Interviewer: The target is an SRCR domain-containing protein from Holothuria leucospilota, or possibly one domain of it: MSHVLTLSIISVISVDSGSVIQDVRLVNGTSQSSGRIEVLHKGEWGTVCEDGWNLTDSNVVCRQLGYPTALETYRHAFFGEGSGFIWSNELQCIGNESFLSECKQDESRDPVCNHQQDVGVRCGSKRINVC

The starting binder is a 70-residue minibinder: SPEEYAAAFKGRYEQSQASNAARIEADQRELASGRASPEERAELRQLIEEDREMMRFGDERYAQFKAENQ

Folding the sequences together gives this model.
């Protein structure tokens, strides 16, 4: 009886690890610190929909990439349209997460998005101490 | 509609350029204050150039957008 529960827990952990955001990158920006946000999910890169995306989510993206914070979120495919899947589940980042995969998701929303709605970000410098 | 999309794009572009210009102005004021060390002055000049490069990118992106969405 107890061994069945252990196997179930292991199986669930393995399956769930493949269903989350695995990595993030910035594409087509002015530097490594700006660009269209792309996320790795199930081994494929896709874009992120602007619907439900806010600066708090952008801060987590920037922190995951090694920057202190986000300076600005860009909508309407400012950094160009991507391709592939569009991540449209609303993330509920609280702001202190180190990785997007740590943010809770609101899967009750399912907005219809297209690549004209691809979101981008500009991250701050690692040495912003001028205030 | 195409008109609504274009208006939204223009509005975001203008807001972004205003934010970049405001950051440049603030950094220029800090440089002018005389309070920054030589190392801090170098950092401020780099931040200003990054904002100017983003403004140039934004101008080019907006010009491209207008040409594509006439």
């Amino acid at each position: 009886m107890s061994h069945v529960l252990t196997l179930s827990i292991i199986s669930v952990i393995s399956v769930d690890s493949g269903s989350v955001i695995q990595d993030v990158r910035l594409v087509n920006g002015t530097s490594q610190s700006s660009g269209r946000i792309e996320v790795l999910h199930k081994g494929e890169w896709g874009t992120v929909c602007e619907d439900g995306w806010n600066l708090t989510d952008s801060n987590v993206v920037c922190r995951q990439l090694g920057y202190p914070t986000a300076l600005e979120t860009y909508r309407h495919a400012f950094f160009g349209e991507g391709s592939g899947f569009i991540w449209s589940n609303e993330l509920q980042c609280i702001g202190n997460e180190s990785f997007l995969s740590e943010c809770k998701q609101d899967e009750s929303r399912d907005p219809v998005c297209n690549h004209q709605q691809d979101v981008g970000v500009r991250c701050g410098s690692k040495r912003i101490n001028v205030c | 509609s195409p008109e609504e999309y274009a208006a939204a794009f223009k509005g975001r572009y203008e807001q972004s350029q205003a934010s970049n210009a405001a950051r440049i102005e603030a950094d220029q004021r800090e440089l002018a204050s005389g309070r920054a060390s030589p190392e801090e002055r170098a950092e401020l000049r780099q931040l200003i150039e990054e904002d100017r490069e983003m403004m140039r990118f934004g101008d080019e992106r907006y010009a491209q957008f207008k040409a594509e969405n006439q």

Where do they meet?

Designer: Two binder helices lie against the target's stretch from Glu72 to Glu81, along with its Thr30, Gln116 and Arg122. All structures and binding changes here are computed, and none has been checked by measurement.

Interviewer: Is R61N, in helix 2, expected to increase affinity?

Designer: No, a large decrease is expected. The binder's Arg61 hydrogen-bonds to the target's backbone at Ala77 and Phe78 and rests against Phe78. The variant has no reliable pose, but asparagine is probably too short to do the same. The starting design remains our reference, the best so far.

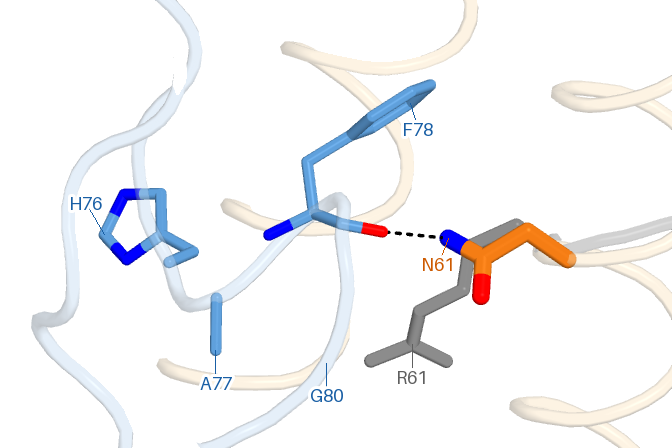
R61N near the target's Ala77 and Phe78, with the old side chain gray, the new one orange and target residues blue. Each close-up shows one of several predicted models, with close polar atoms joined by dashes; the description keeps to bonds found in a majority of the models.

Interviewer: Would you expect S16V, in helix 1, to destabilise the complex?

Designer: Yes, it is likely destabilised. Valine touches the target's Tyr74 and Phe78 but cannot keep serine's hydrogen bond to Glu72. At the target's Arg122, the binder gains a salt bridge from Glu50 and loses a hydrogen bond from Asn20. The new contacts apparently don't cover the losses.

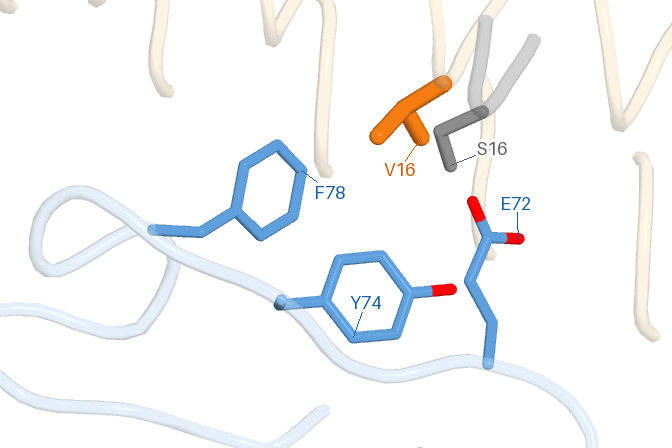
S16V with the target's Glu72, Tyr74 and Phe78.

Interviewer: Gain, loss or no change from N20Y?

Designer: A large predicted loss. Asn20, in helix 1, hydrogen-bonds to the target's Arg122. A bulky ring may not fit there, though the variant's pose is too uncertain to show it.

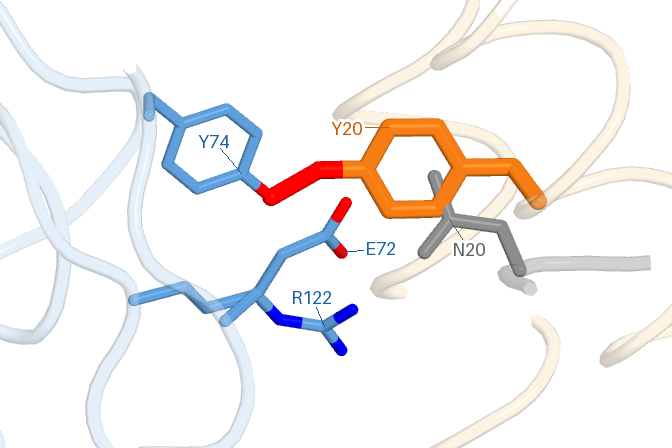
N20Y with the target's Glu72, Tyr74 and Arg122.

Interviewer: Is binding preserved in the S16N variant?

Designer: No, it's predicted to be reduced. Asparagine lies against the target's Glu72 and Tyr74 without serine's hydrogen bond, although the binder's Ser19 now bonds to Glu72. Both valine and asparagine fare worse, so serine's small size may matter.

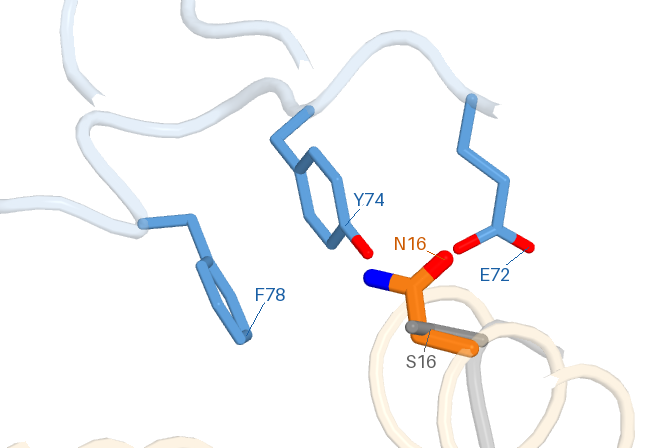
S16N with the target's Glu72, Tyr74 and Phe78.

Interviewer: Would you label E39A a gain, a loss or neutral?

Designer: Neutral, by prediction. Neither glutamate nor alanine at this helix 2 position keeps a steady hold on the target, so there seems little to lose.

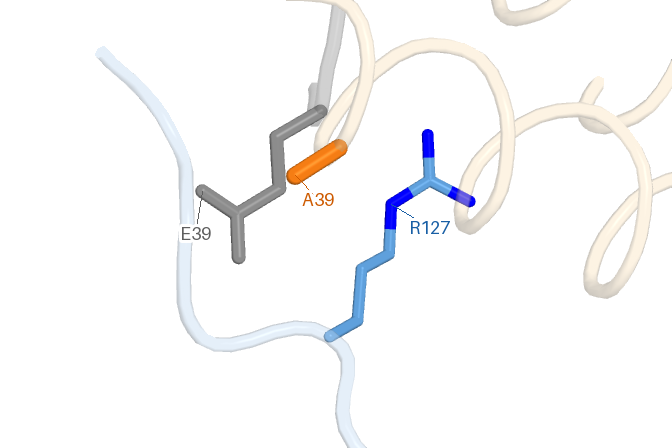
E39A with the target's Arg127.

Interviewer: How do A8T, D51E and M54L together affect the bound state?

Designer: It is predicted to be greatly destabilised. In the reference, Ala8 touches the target's His76, Asp51 forms a salt bridge with Arg122, and Met54 nestles against Thr30, Phe79 and Arg122. These modest mutations alter branching or reach, which could spoil a close fit. But no dependable pose emerges, and I can't single one out.

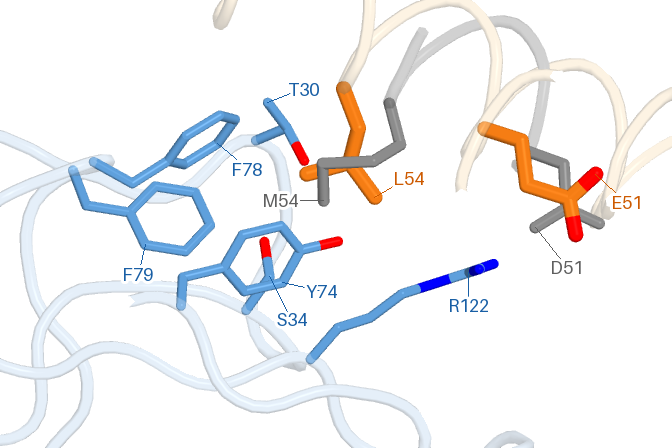
M54L and D51E with the target's Thr30, Phe79 and Arg122.

Interviewer: Is E39Y expected to increase affinity?

Designer: No, essentially no change is expected. Tyrosine reaches the target's Ile128, where glutamate had no lasting contact, but this peripheral touch seems to add little.

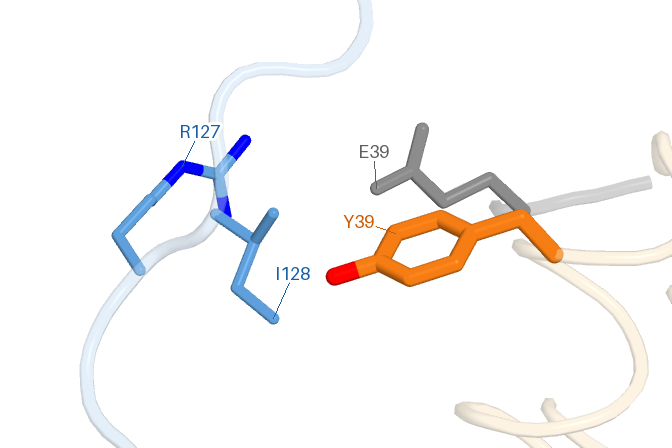
E39Y with the target's Arg127 and Ile128.

Interviewer: Would you expect L44I to destabilise the complex?

Designer: No, stability likely stays about the same. Neither side chain at this helix 2 position consistently engages the target, and both are hydrophobic and similar in size.

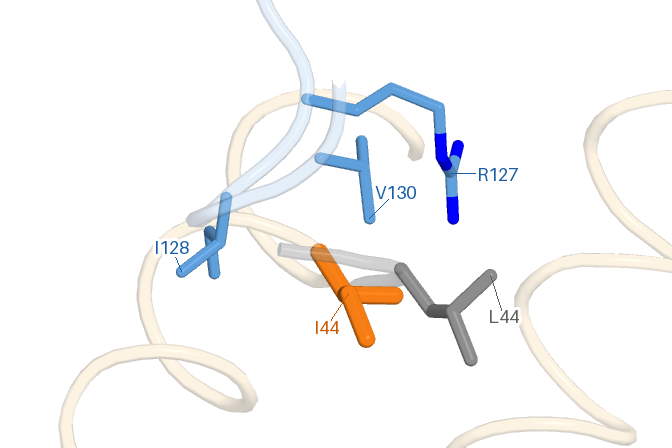
L44I with the target's Arg127, Ile128 and Val130.

Interviewer: Gain, loss or no change from S16Q, E43L and D51N together?

Designer: A large computed loss. The binder's Glu43 has no steady contact, but Ser16 bonds to the target's Glu72, and Asp51 pairs with Arg122. Neutral asparagine cannot make that salt bridge, and glutamine is larger than serine. Either could matter, but the pose is unreliable and the effects are entangled.

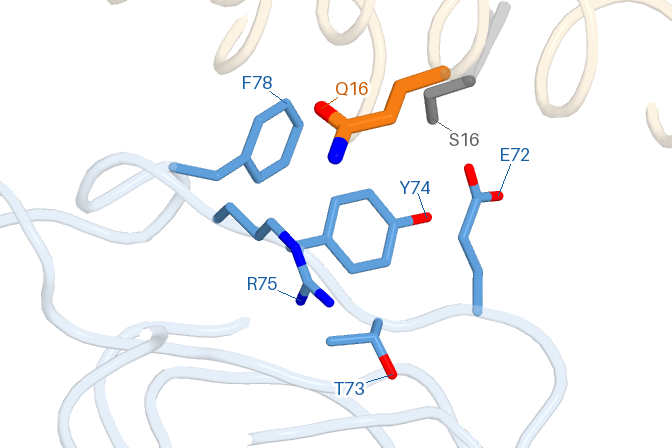
S16Q with the target's Glu72, Tyr74 and Phe78.

Interviewer: Is binding preserved with F9Y, in helix 1?

Designer: Preserved and improved, in the prediction. Phenylalanine only grazes the target's His76 and Phe78, whereas tyrosine settles against His76. The binder's Tyr5 also gains a hydrogen bond to His76, and its Phe65 gains contact with it. A snugger fit around that histidine may explain the gain. This variant becomes the reference.

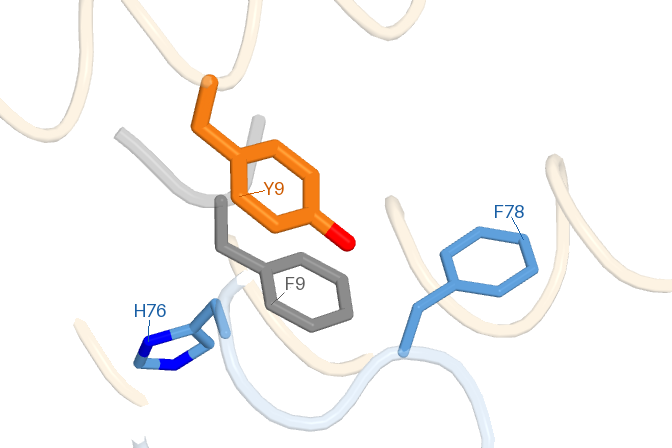
F9Y with the target's His76 and Phe78.

Interviewer: How would you label R12Q, also in helix 1?

Designer: A predicted gain. Arg12 lies against the target's Arg75, putting two positive charges together. Glutamine instead hydrogen-bonds to Arg75's backbone and rests on the target's Tyr74 and Phe78, so relief of repulsion is a plausible cause.

The pose also shifts. The binder's Tyr5 moves its hydrogen bond to His76's backbone and touches Gln116, and its Ala8 meets His76. Its Ser16 loses the bond to Glu72, and its Met54 loses contact with Phe78. R12Q joins F9Y in the reference.

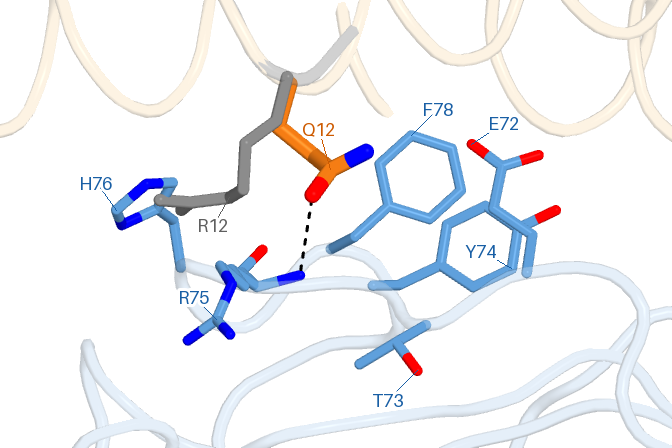
R12Q with the target's Tyr74, Arg75 and Phe78, the old binder laid onto the new pose.

Interviewer: What is the impact of Y5R, A8G and Y9F on the bound state?

Designer: It is stabilised in the model. Tyr5 bonded to the target's His76 backbone and touched His76 and Gln116; Arg5 forms a salt bridge with Glu81 and hydrogen-bonds to Gln116. Gly8 trades alanine's contact with His76 for a backbone hydrogen bond to it. Tyr9 rested on Phe78 in the shifted pose, while the restored Phe9 meets both His76 and Phe78.

The binder's Gln12 also gains a bond to Glu72, and its Arg61 regains Ala77's backbone and Phe78. No mutation can take sole credit, and all three carry forward.

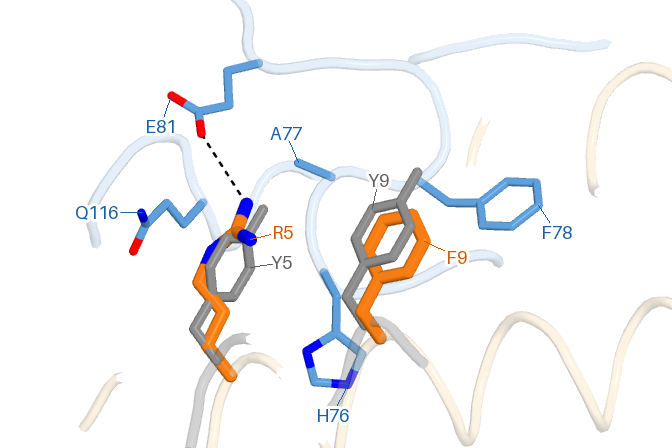
Y5R and Y9F with the target's His76, Phe78, Glu81 and Gln116.

Interviewer: Is E50F, in helix 2, expected to increase affinity?

Designer: No, a decrease is expected. Glu50 hydrogen-bonds to the target's Ser125, whereas phenylalanine merely brushes Arg122. The binder's Phe9 also loses contact with His76, and its Glu53 with Thr30. The ring seems to give up a polar bond without finding much surface in return.

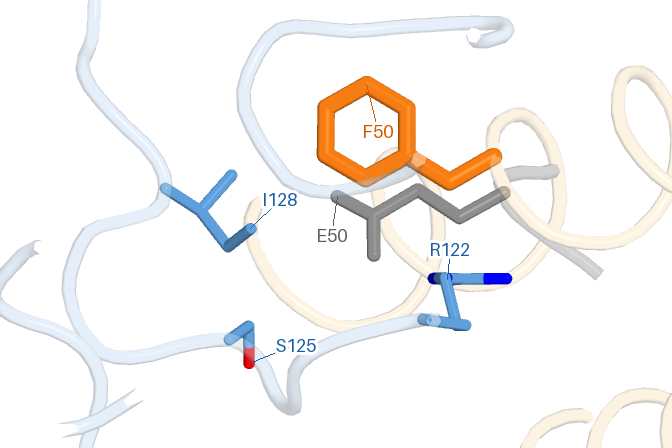
E50F with the target's Arg122, Ser125 and Ile128.

Interviewer: Would you expect R5E, M54A and D59Q together to destabilise the complex?

Designer: Yes, it is likely destabilised. Glu5 keeps the hydrogen bond to the target's Gln116 but loses the salt bridge to Glu81, whose charge it now shares. Ala54 touches Arg122 but loses methionine's contacts with Thr30 and Phe79. Position 59 has no steady contact either way. The binder's Gly8 also loses its bond to His76, and its Glu53 leaves Thr30. I suspect R5E and M54A, but neither is isolated.

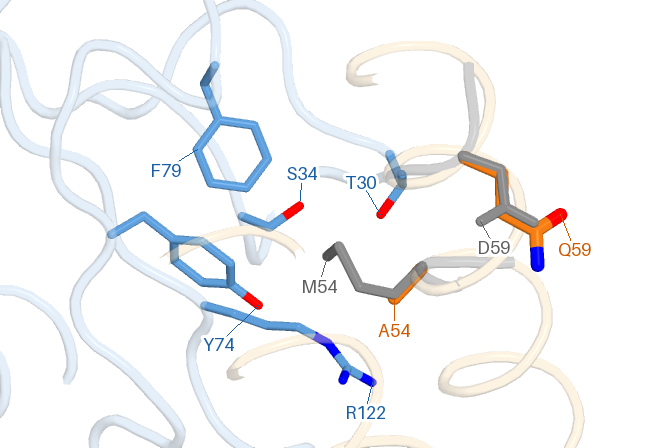
M54A and D59Q, with the target's Thr30, Phe79 and Arg122.

Interviewer: Gain, loss or no change from Q12M?

Designer: No real change is predicted. Methionine lies against the target's Tyr74, Arg75 and Phe78 but lacks glutamine's hydrogen bonds to Glu72 and Arg75's backbone. The binder's Gly8 also loses its bond to His76. Hydrophobic contact may compensate, suggesting that an uncharged side chain matters more here than those particular bonds. The reference keeps Gln12.

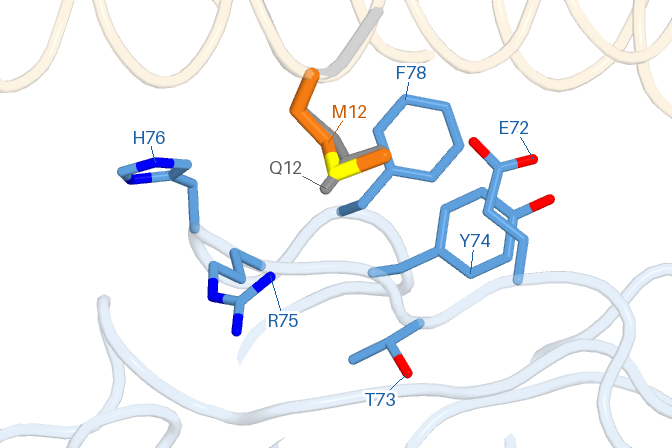
Q12M with the target's Glu72, Tyr74, Arg75 and Phe78.

Interviewer: Is binding preserved with E53N, in helix 2?

Designer: Yes, it's predicted to be essentially preserved. Glutamate rests on the target's Thr30, and the shorter asparagine hardly reaches it, so that contact probably contributes little. The reference is unchanged.

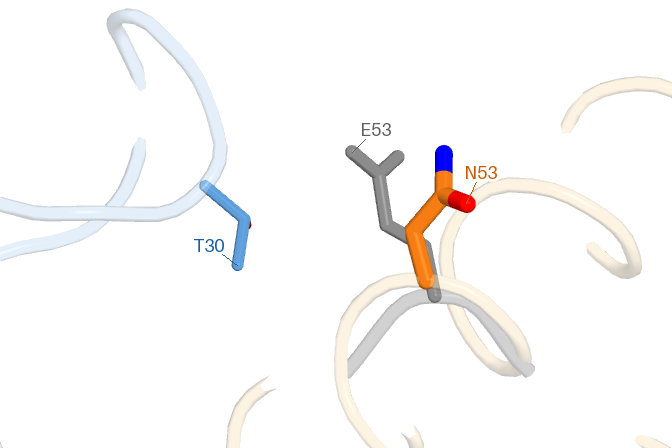
E53N with the target's Thr30.

Interviewer: Which design is best overall?

Designer: The one carrying Y5R, A8G and R12Q, with position 9 back to phenylalanine. Its modelled interface is confident, and it is predicted to bind far better than the start.

Its sequence is: SPEERAAGFKGQYEQSQASNAARIEADQRELASGRASPEERAELRQLIEEDREMMRFGDERYAQFKAENQ

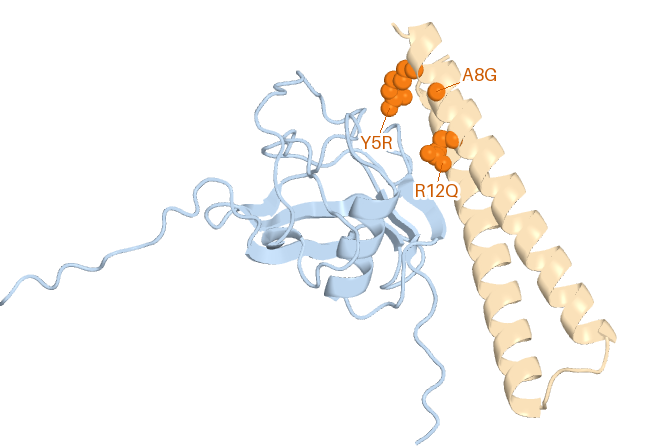
The final complex, with the target pale blue, the binder pale orange and side chains that differ from the start as orange spheres.

Interviewer: What does this target want from a binder?

Designer: In helix 1, the predictions favor an uncharged glutamine or methionine at position 12, beside the target's Tyr74, Arg75 and Phe78. They favor Arg5, Gly8 and Phe9 as a set, facing its Glu81, Gln116 and His76. Small, polar Ser16 and Asn20 suit the surface near its Tyr74 and Arg122.

In helix 2, they favor keeping Arg61 to reach the target's backbone and Glu50 to bond with its Ser125. The binder's Asp51 pairs with Arg122, and its hydrophobic Met54 and Phe57 cover Thr30 and Phe79, though none of those three is varied alone. Binder positions 39, 44 and 53 tolerate the mutations tried.

The predictions argue against a positive charge beside the target's Arg75, larger side chains at binder position 16, aromatic rings at 20 or 50, and shortening Arg61.